# Fitting a nanobody to a Lactococcus ACT domain-containing protein

This site on an ACT domain-containing protein from Lactococcus poses a problem of mixed chemistry. Its helices expose hydrophobic side chains right beside charged and polar ones, so a binder has to cover the former without stranding the latter away from water. All structures and outcomes here are computed predictions, untested by experiment.

Target sequence: MAKVKTPLDELIIESGLRMKVVASRFGLSRSGFYKKRQSPKNLTADEMTKIANIINVDETVVFEAVLKTKVS

Starting nanobody: QVQLQESGGGLVQAGGSLRLSCAASGSSSPALETDWDRQAPGKQRELVATIYITDTTEYADSVKGRFTISRDNAKNTVYLQMNSLKPEDTAVYYCNAVWIDSNGRIRTYWGQGTQVTVSS

In silico complex, binder last:
């Protein structure tokens, strides 16, 4: 398992919530949420807003973190 | 459908300045991200500058201190102010930008490019 820290991963970590808690509140298993985070530009606007609400940040902060990810 | 139109390119002497514009049509909201890329003949395309909807900016090391990216939301236009131009800045400059489409998905749109030529 590669330790790739995406900007979205860093944002979630900075919230203080454990990743399994964020995944559960998002409605996925840890592995399902991991797959979502591997391709963050495939997240919908609603999914990004849901993450923002879970970790208590403005949705534009999550949009920016997703867009900063250098995966094509 | 969003369309991007670059303008402001041209021929300038080294040390000179140009301002590029990237005007968006087909959307009333600002882009989530707008990038300026450039590509010189025979070279790989390189990212020059980025502005996010949060007004966070990023620059390639080669242009830091010389180029400034900015946004005018009323005109739905992003600018690249290029100062202290060098012959090495000669390239076609492209803008691209990201919006949320009607399906709630991130979508990238591309302009056709504008030529910048810096003479020594």
């Amino acid at each position: 398992m590669a330790k790739v820290k995406t900007p979205l991963d860093e944002l979630i970590i900075e919230s203080g919530l454990r990743m399994k808690v964020v995944a559960s509140r998002f409605g996925l298993s840890r592995s399902g949420f991991y797959k979502k985070r591997q391709s963050p530009k495939n997240l919908t606007a609603d999914e990004m807003t849901k993450i923002a609400n879970i970790i208590n940040v403005d949705e534009t902060v999550v949009f920016e973190a997703v867009l900063k990810t250098k995966v094509s | 459908q969003v369309q991007l139109q670059e303008s402001g390119g041209g021929l300038v002497q080294a040390g000179g300045s140009l301002r590029l514009s990237c005007a968006a049509s087909g959307s009333s909201s600002p882009a989530l991200e707008t990038d300026w890329d450039r590509q010189a003949p025979g070279k790989q395309r390189e990212l020059v500058a980025t502005i996010y909807i949060t007004d966070t900016t990023e620059y390639a090391d080669s242009v830091k201190g010389r180029f400034t990216i900015s946004r005018d939301n009323a005109k739905n236009t992003v600018y690249l102010q290029m100062n202290s131009l060098k012959p090495e800045d000669t390239a076609v400059y492209y803008c691209n930008a990201v919006w949320i489409d009607s399906n709630g998905r991130i979508r990238t749109y591309w302009g056709q490019g504008t030529q910048v030529t810096v003479s020594s």

Numbering runs sequentially along each chain rather than by an antibody scheme. At the start, CDR1 lies against target F63 and L67, CDR2 follows the helix bearing T60, E64 and K68, and CDR3 reaches K41, N42, A45, M48 and L67. Each nanobody mutant is made from, and compared with, the best design so far, called the parent.

## 1. T54I

T54 in CDR2 rests against target T60 and E64 and hydrogen-bonds to the glutamate. With isoleucine there, the mutant ranks far worse, and the model cannot place it reliably. Removing a hydroxyl probably leaves the carboxylate facing a group that cannot bond to it.

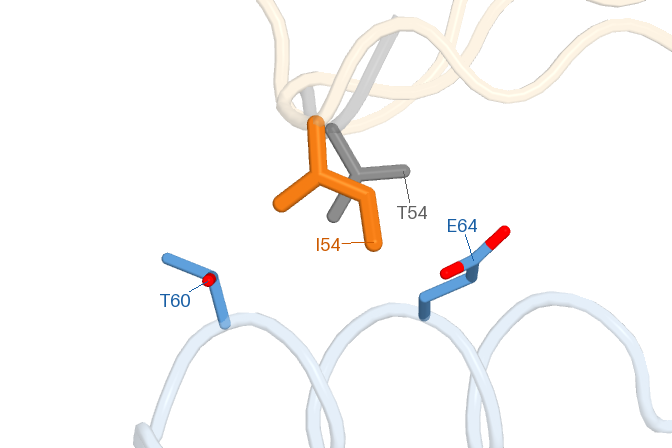
T54I beside target T60 and E64, with the old side chain gray, the new one orange and target residues blue. These views use one predicted model apiece and draw its polar contacts as dashes; the text follows the consensus of the predictions, so the two can differ.

## 2. T56P and G104F

T56 in CDR2 hydrogen-bonds to target E64, while G104 in CDR3 pairs backbone to backbone with target A45. Predicted binding is greatly reduced, and no dependable complex emerges. Proline removes a donor and phenylalanine may distort a close backbone approach, so either could be responsible.

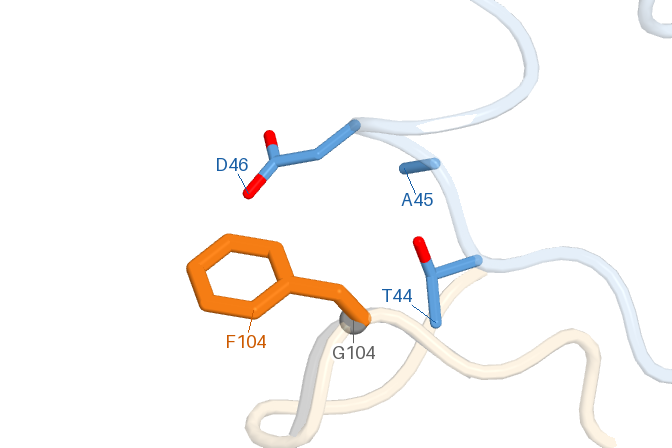
G104F with target T44, A45 and D46.

## 3. L32Y

L32 in CDR1 sits on the target's hydrophobic F63 and L67. Tyrosine brings a predicted loss. The mutant's placement is uncertain, but a rigid ring with a polar tip may fit this patch less well than leucine.

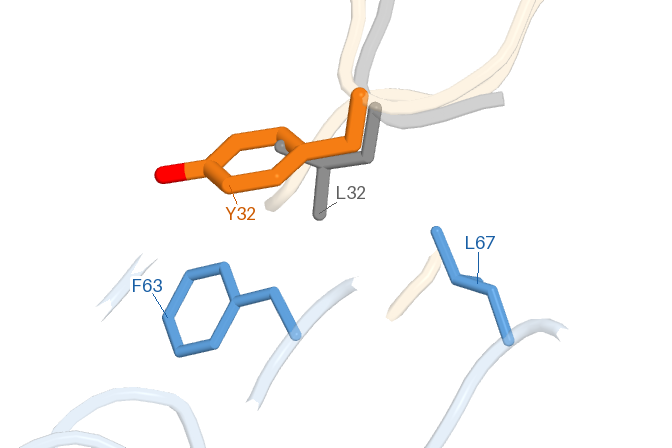
L32Y beside target F63 and L67.

## 4. T54R

The parent is still the starting design, with T54 touching target T60 and bonding to E64. Arginine ranks better, and this mutant becomes the parent. R54 hydrogen-bonds to T60 and lies along T60, V61 and E64. Its length probably lets it cover more helix while still offering a donor, and its charge may suit the acidic surroundings.

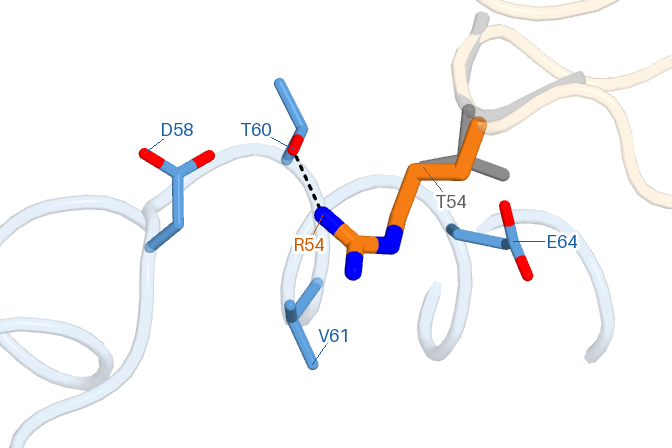
T54R among target D58, T60, V61 and E64.

## 5. Y52I

Y52 in CDR2 spans target E64, L67 and K68. Isoleucine makes the nanobody far less likely to bind, by the model, and leaves its orientation unresolved. A short, branched side chain presumably cannot cover the same stretch of helix.

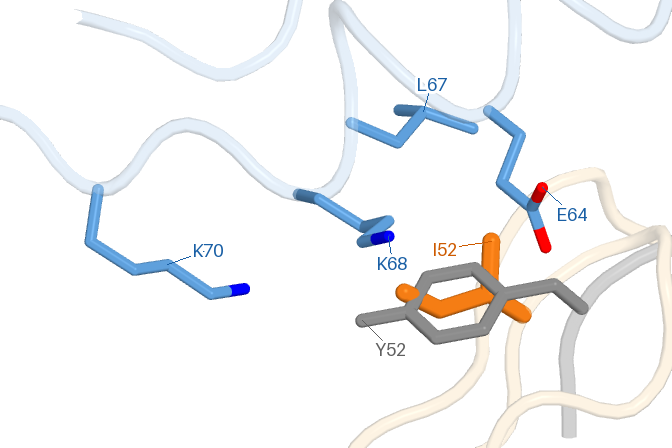
Y52I with target E64, L67, K68 and K70.

## 6. Y52M

Methionine now replaces the same tyrosine over target E64, L67 and K68. Predicted binding is reduced. M52 reaches the same residues, and binder R54 even adds a hydrogen bond to E64 involving the backbone, so the contacts alone do not explain the loss. A flat, rigid ring may simply fit more closely than a flexible chain.

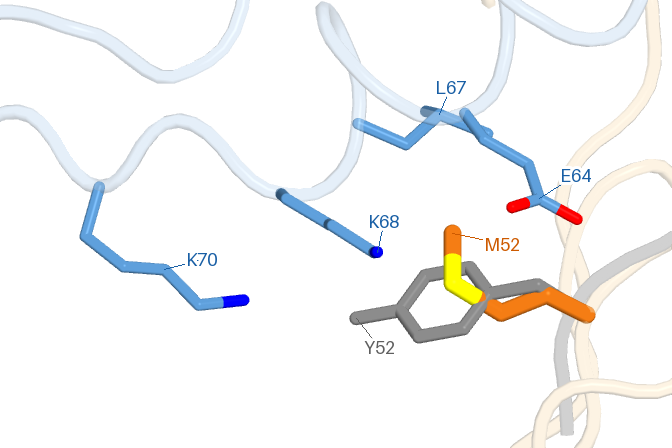
Y52M with target E64, L67, K68 and K70.

## 7. E33Q and R107A

E33 in CDR1 only grazes target L67, and R107 in CDR3 has no lasting contact with the target. Together the mutations improve predicted binding, and both enter the parent. Q33 still just brushes L67 and A107 stays clear, so the contacts offer no explanation. Removing charges near the interface may help, but neither mutation can be credited alone.

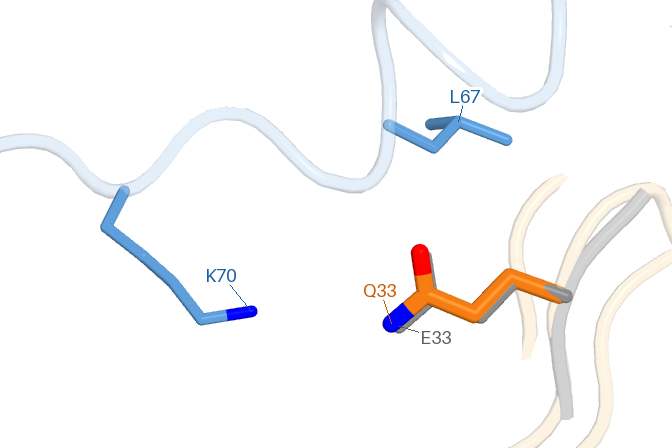
E33Q near target L67 and K70.

## 8. T56I and R105Y

Binder T56 hydrogen-bonds to target E64, and R105 in CDR3 to the backbone of target N42. The double mutant ranks far worse and has no trustworthy docked arrangement. Isoleucine cannot replace the hydroxyl, and tyrosine may not reproduce arginine's bond, though their effects cannot be separated.

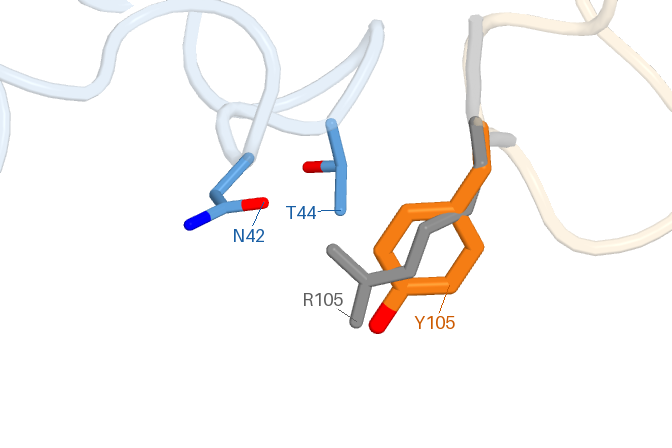
R105Y beside target N42 and T44.

## 9. R54T and I106P

Binder R54 covers target T60, V61 and E64, while I106 in CDR3 leans on target M48 and L67. The result is a predicted loss. T54 recovers its bond to E64 but gives up V61 and the bond to T60, and P106 keeps only M48. Thinner coverage at either spot could account for it.

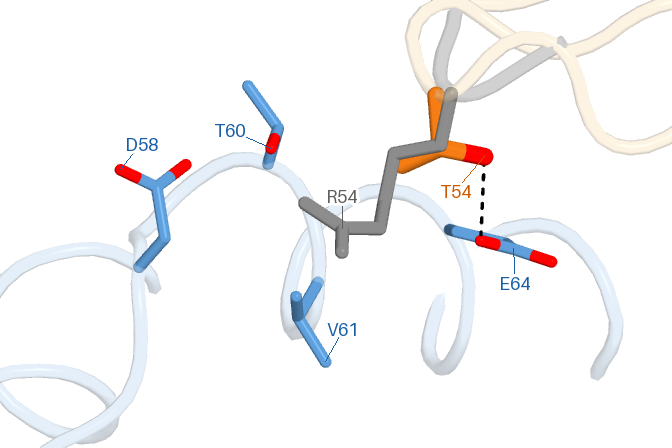
R54T among target D58, T60, V61 and E64.

## 10. R54V

Valine replaces the parent's R54, which bonds to target T60 and also touches V61 and E64. Predicted binding falls sharply. V54 meets T60 and E64 but hydrogen-bonds to neither. Taken with the earlier isoleucine, this suggests that hydrophobic contact alone is insufficient here.

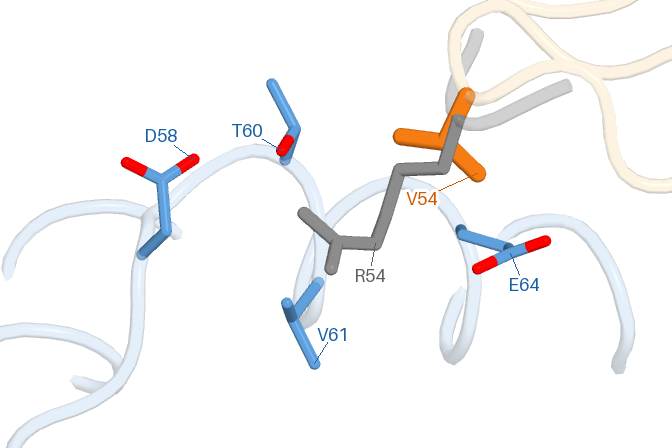
R54V among target D58, T60, V61 and E64.

## 11. R54T

This time the return to threonine comes alone, removing the arginine that lies along target T60, V61 and E64. The mutant ranks worse. T54 again bonds to E64 and misses V61. Its loss is milder than that of the similarly shaped valine, which points to the value of the hydroxyl.

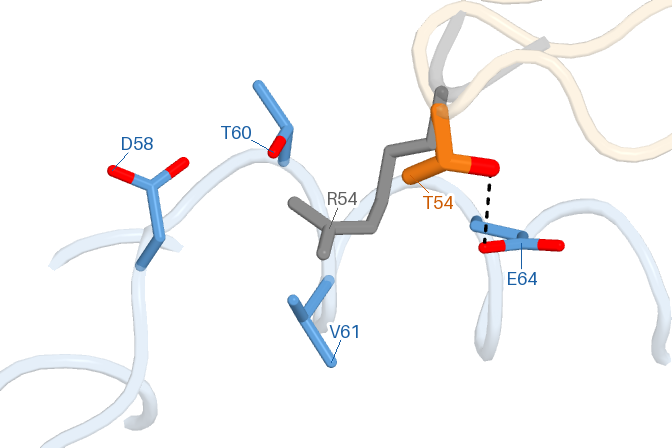
R54T with target D58, T60, V61 and E64.

## 12. L32H

Histidine takes the place of binder L32 against target F63 and L67. The predicted loss is large, and the model settles on no reliable complex. A polar ring is probably a poor partner for these hydrocarbon side chains.

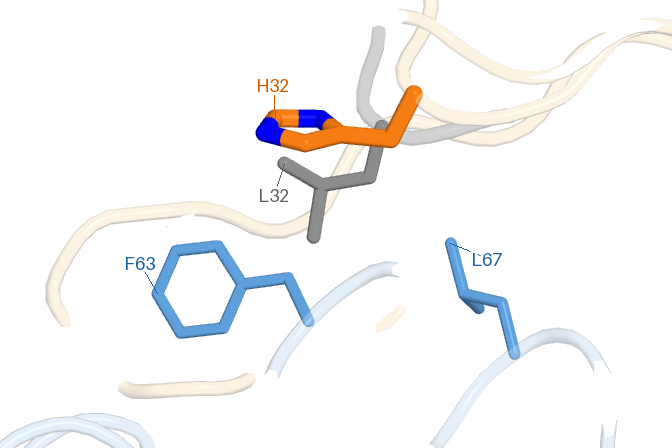
L32H beside target F63 and L67.

## 13. Q33L and I106P

Binder Q33 skims target L67, and binder I106 contacts M48 and L67. By the model, this mutant is less likely to bind. L33 settles against L67, but P106 loses that residue and only brushes target L43 and M48. Proline is a plausible cause, since both mutants carrying it lose ground, but neither tests it alone.

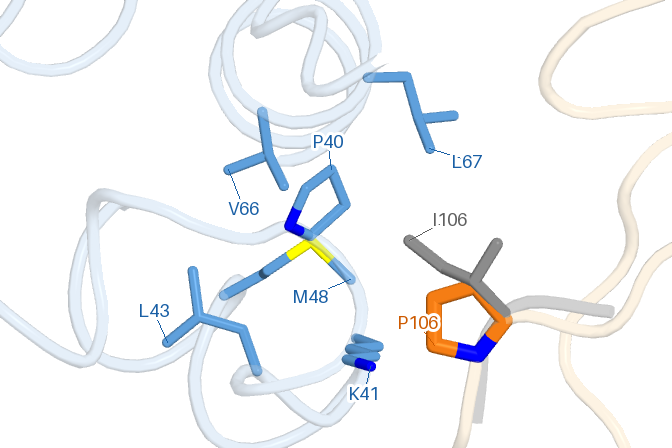
I106P amid target P40, K41, L43, M48, V66 and L67.

## 14. L32F

Phenylalanine puts a nonpolar ring where binder L32 touches target F63 and L67. It ranks far worse. F32 keeps F63 but not L67, which suggests that shape matters here as well as hydrophobicity.

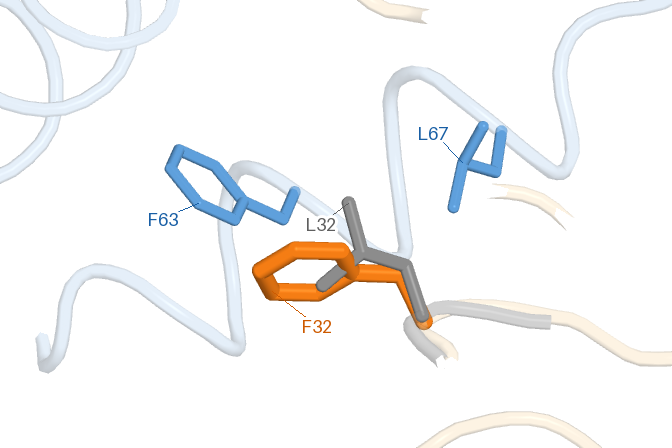
L32F beside target F63 and L67.

## 15. Y52E

Glutamate replaces the binder tyrosine lying across target E64, L67 and K68. Predicted binding is greatly reduced, with no well-defined complex. The ring's broad surface is gone, and repulsion from E64 may outweigh any attraction to K68.

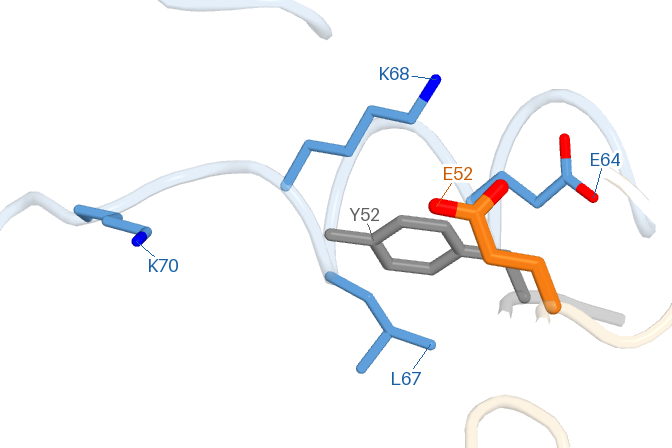
Y52E with target E64, L67, K68 and K70.

## 16. L32Y

Tyrosine again replaces L32 over target F63 and L67, now in a parent carrying E33Q, T54R and R107A. Once more the mutant ranks worse. Y32 touches only F63, which binder I100 now reaches too. As with the other rings, the fit seems poorer than leucine's.

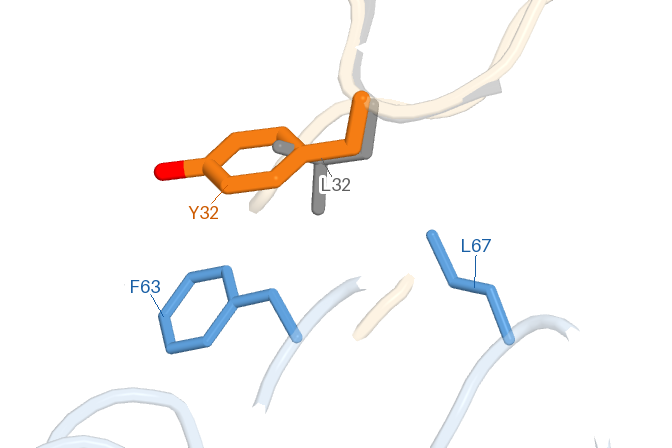
L32Y with target F63 and L67.

## 17. I106L

In the parent, I106 contacts target M48 and L67, and leucine moves its branch point one carbon outward. This gives a predicted gain and is carried forward. L106 holds both contacts and reaches target K41, which isoleucine touched in the starting design. The altered branching probably fits the space between these residues better.

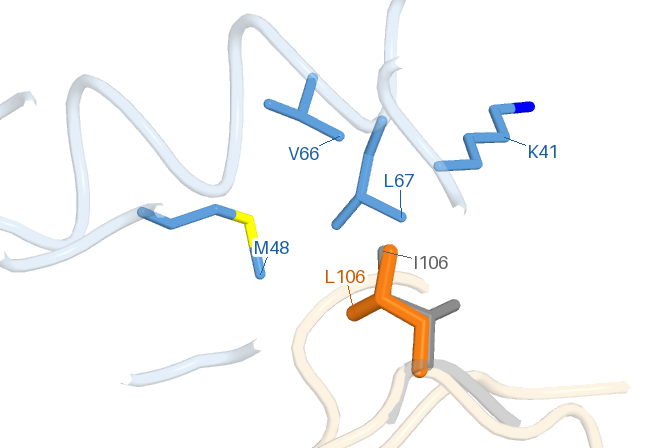
I106L among target K41, M48, V66 and L67.

## 18. E58Q and I100F

Binder E58 in CDR2 forms a salt bridge with target K70, and I100 in CDR3 touches target A45. Predicted binding is improved, and both mutations are kept. Q58 gives up the bridge and merely grazes target K68, while F100 extends across A45, M48 and F63. Binder L32 loses its contact with L67. The ring's wider hydrophobic coverage is a plausible reason for the gain, but no mutant separates it from E58Q.

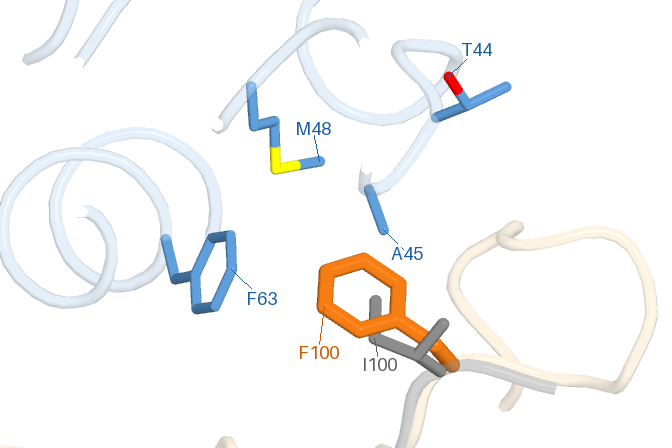
I100F among target T44, A45, M48 and F63.

## The final design

Mutant 18 is the best overall, carrying E33Q, T54R, E58Q, I100F, I106L and R107A. It ranks far better than the start, and its interface is predicted with confidence.

Final sequence: QVQLQESGGGLVQAGGSLRLSCAASGSSSPALQTDWDRQAPGKQRELVATIYIRDTTQYADSVKGRFTISRDNAKNTVYLQMNSLKPEDTAVYYCNAVWFDSNGRLATYWGQGTQVTVSS

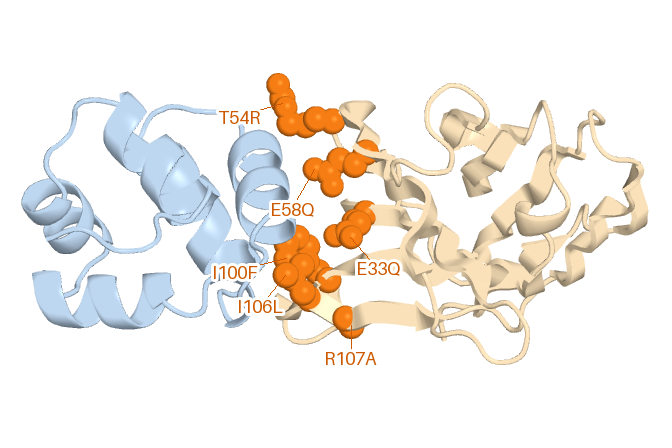
The final complex, with the target pale blue, the binder pale orange and side chains that differ from the start as orange spheres.

## What this target wants

On the hydrophobic patch, the predictions favor closely fitted nonpolar side chains. Binder L32 meets target F63, V98 meets L67, and L106 spans K41, M48 and L67. Leucine is preferred to isoleucine at 106 and to every ring tried at 32. A ring is accommodated at binder position 100, over target A45, M48 and F63, although its benefit is seen only alongside E58Q.

Along the polar part of the helix, the predictions favor binder Y52 lying across target E64, L67 and K68, and a long hydrogen-bond donor at position 54, where arginine outranks threonine. The final model also has hydrogen bonds from binder T56 to target E64 and K68, and from binder G104 and R105 to the target backbone at A45 and N42, respectively.

By the model, the things to avoid in the binder are rings at 32, isoleucine, methionine or glutamate at 52, and nonpolar branched residues at 54. Proline at 106 and replacements of T56, G104 or R105 also look unfavorable, though that evidence comes only from double mutants.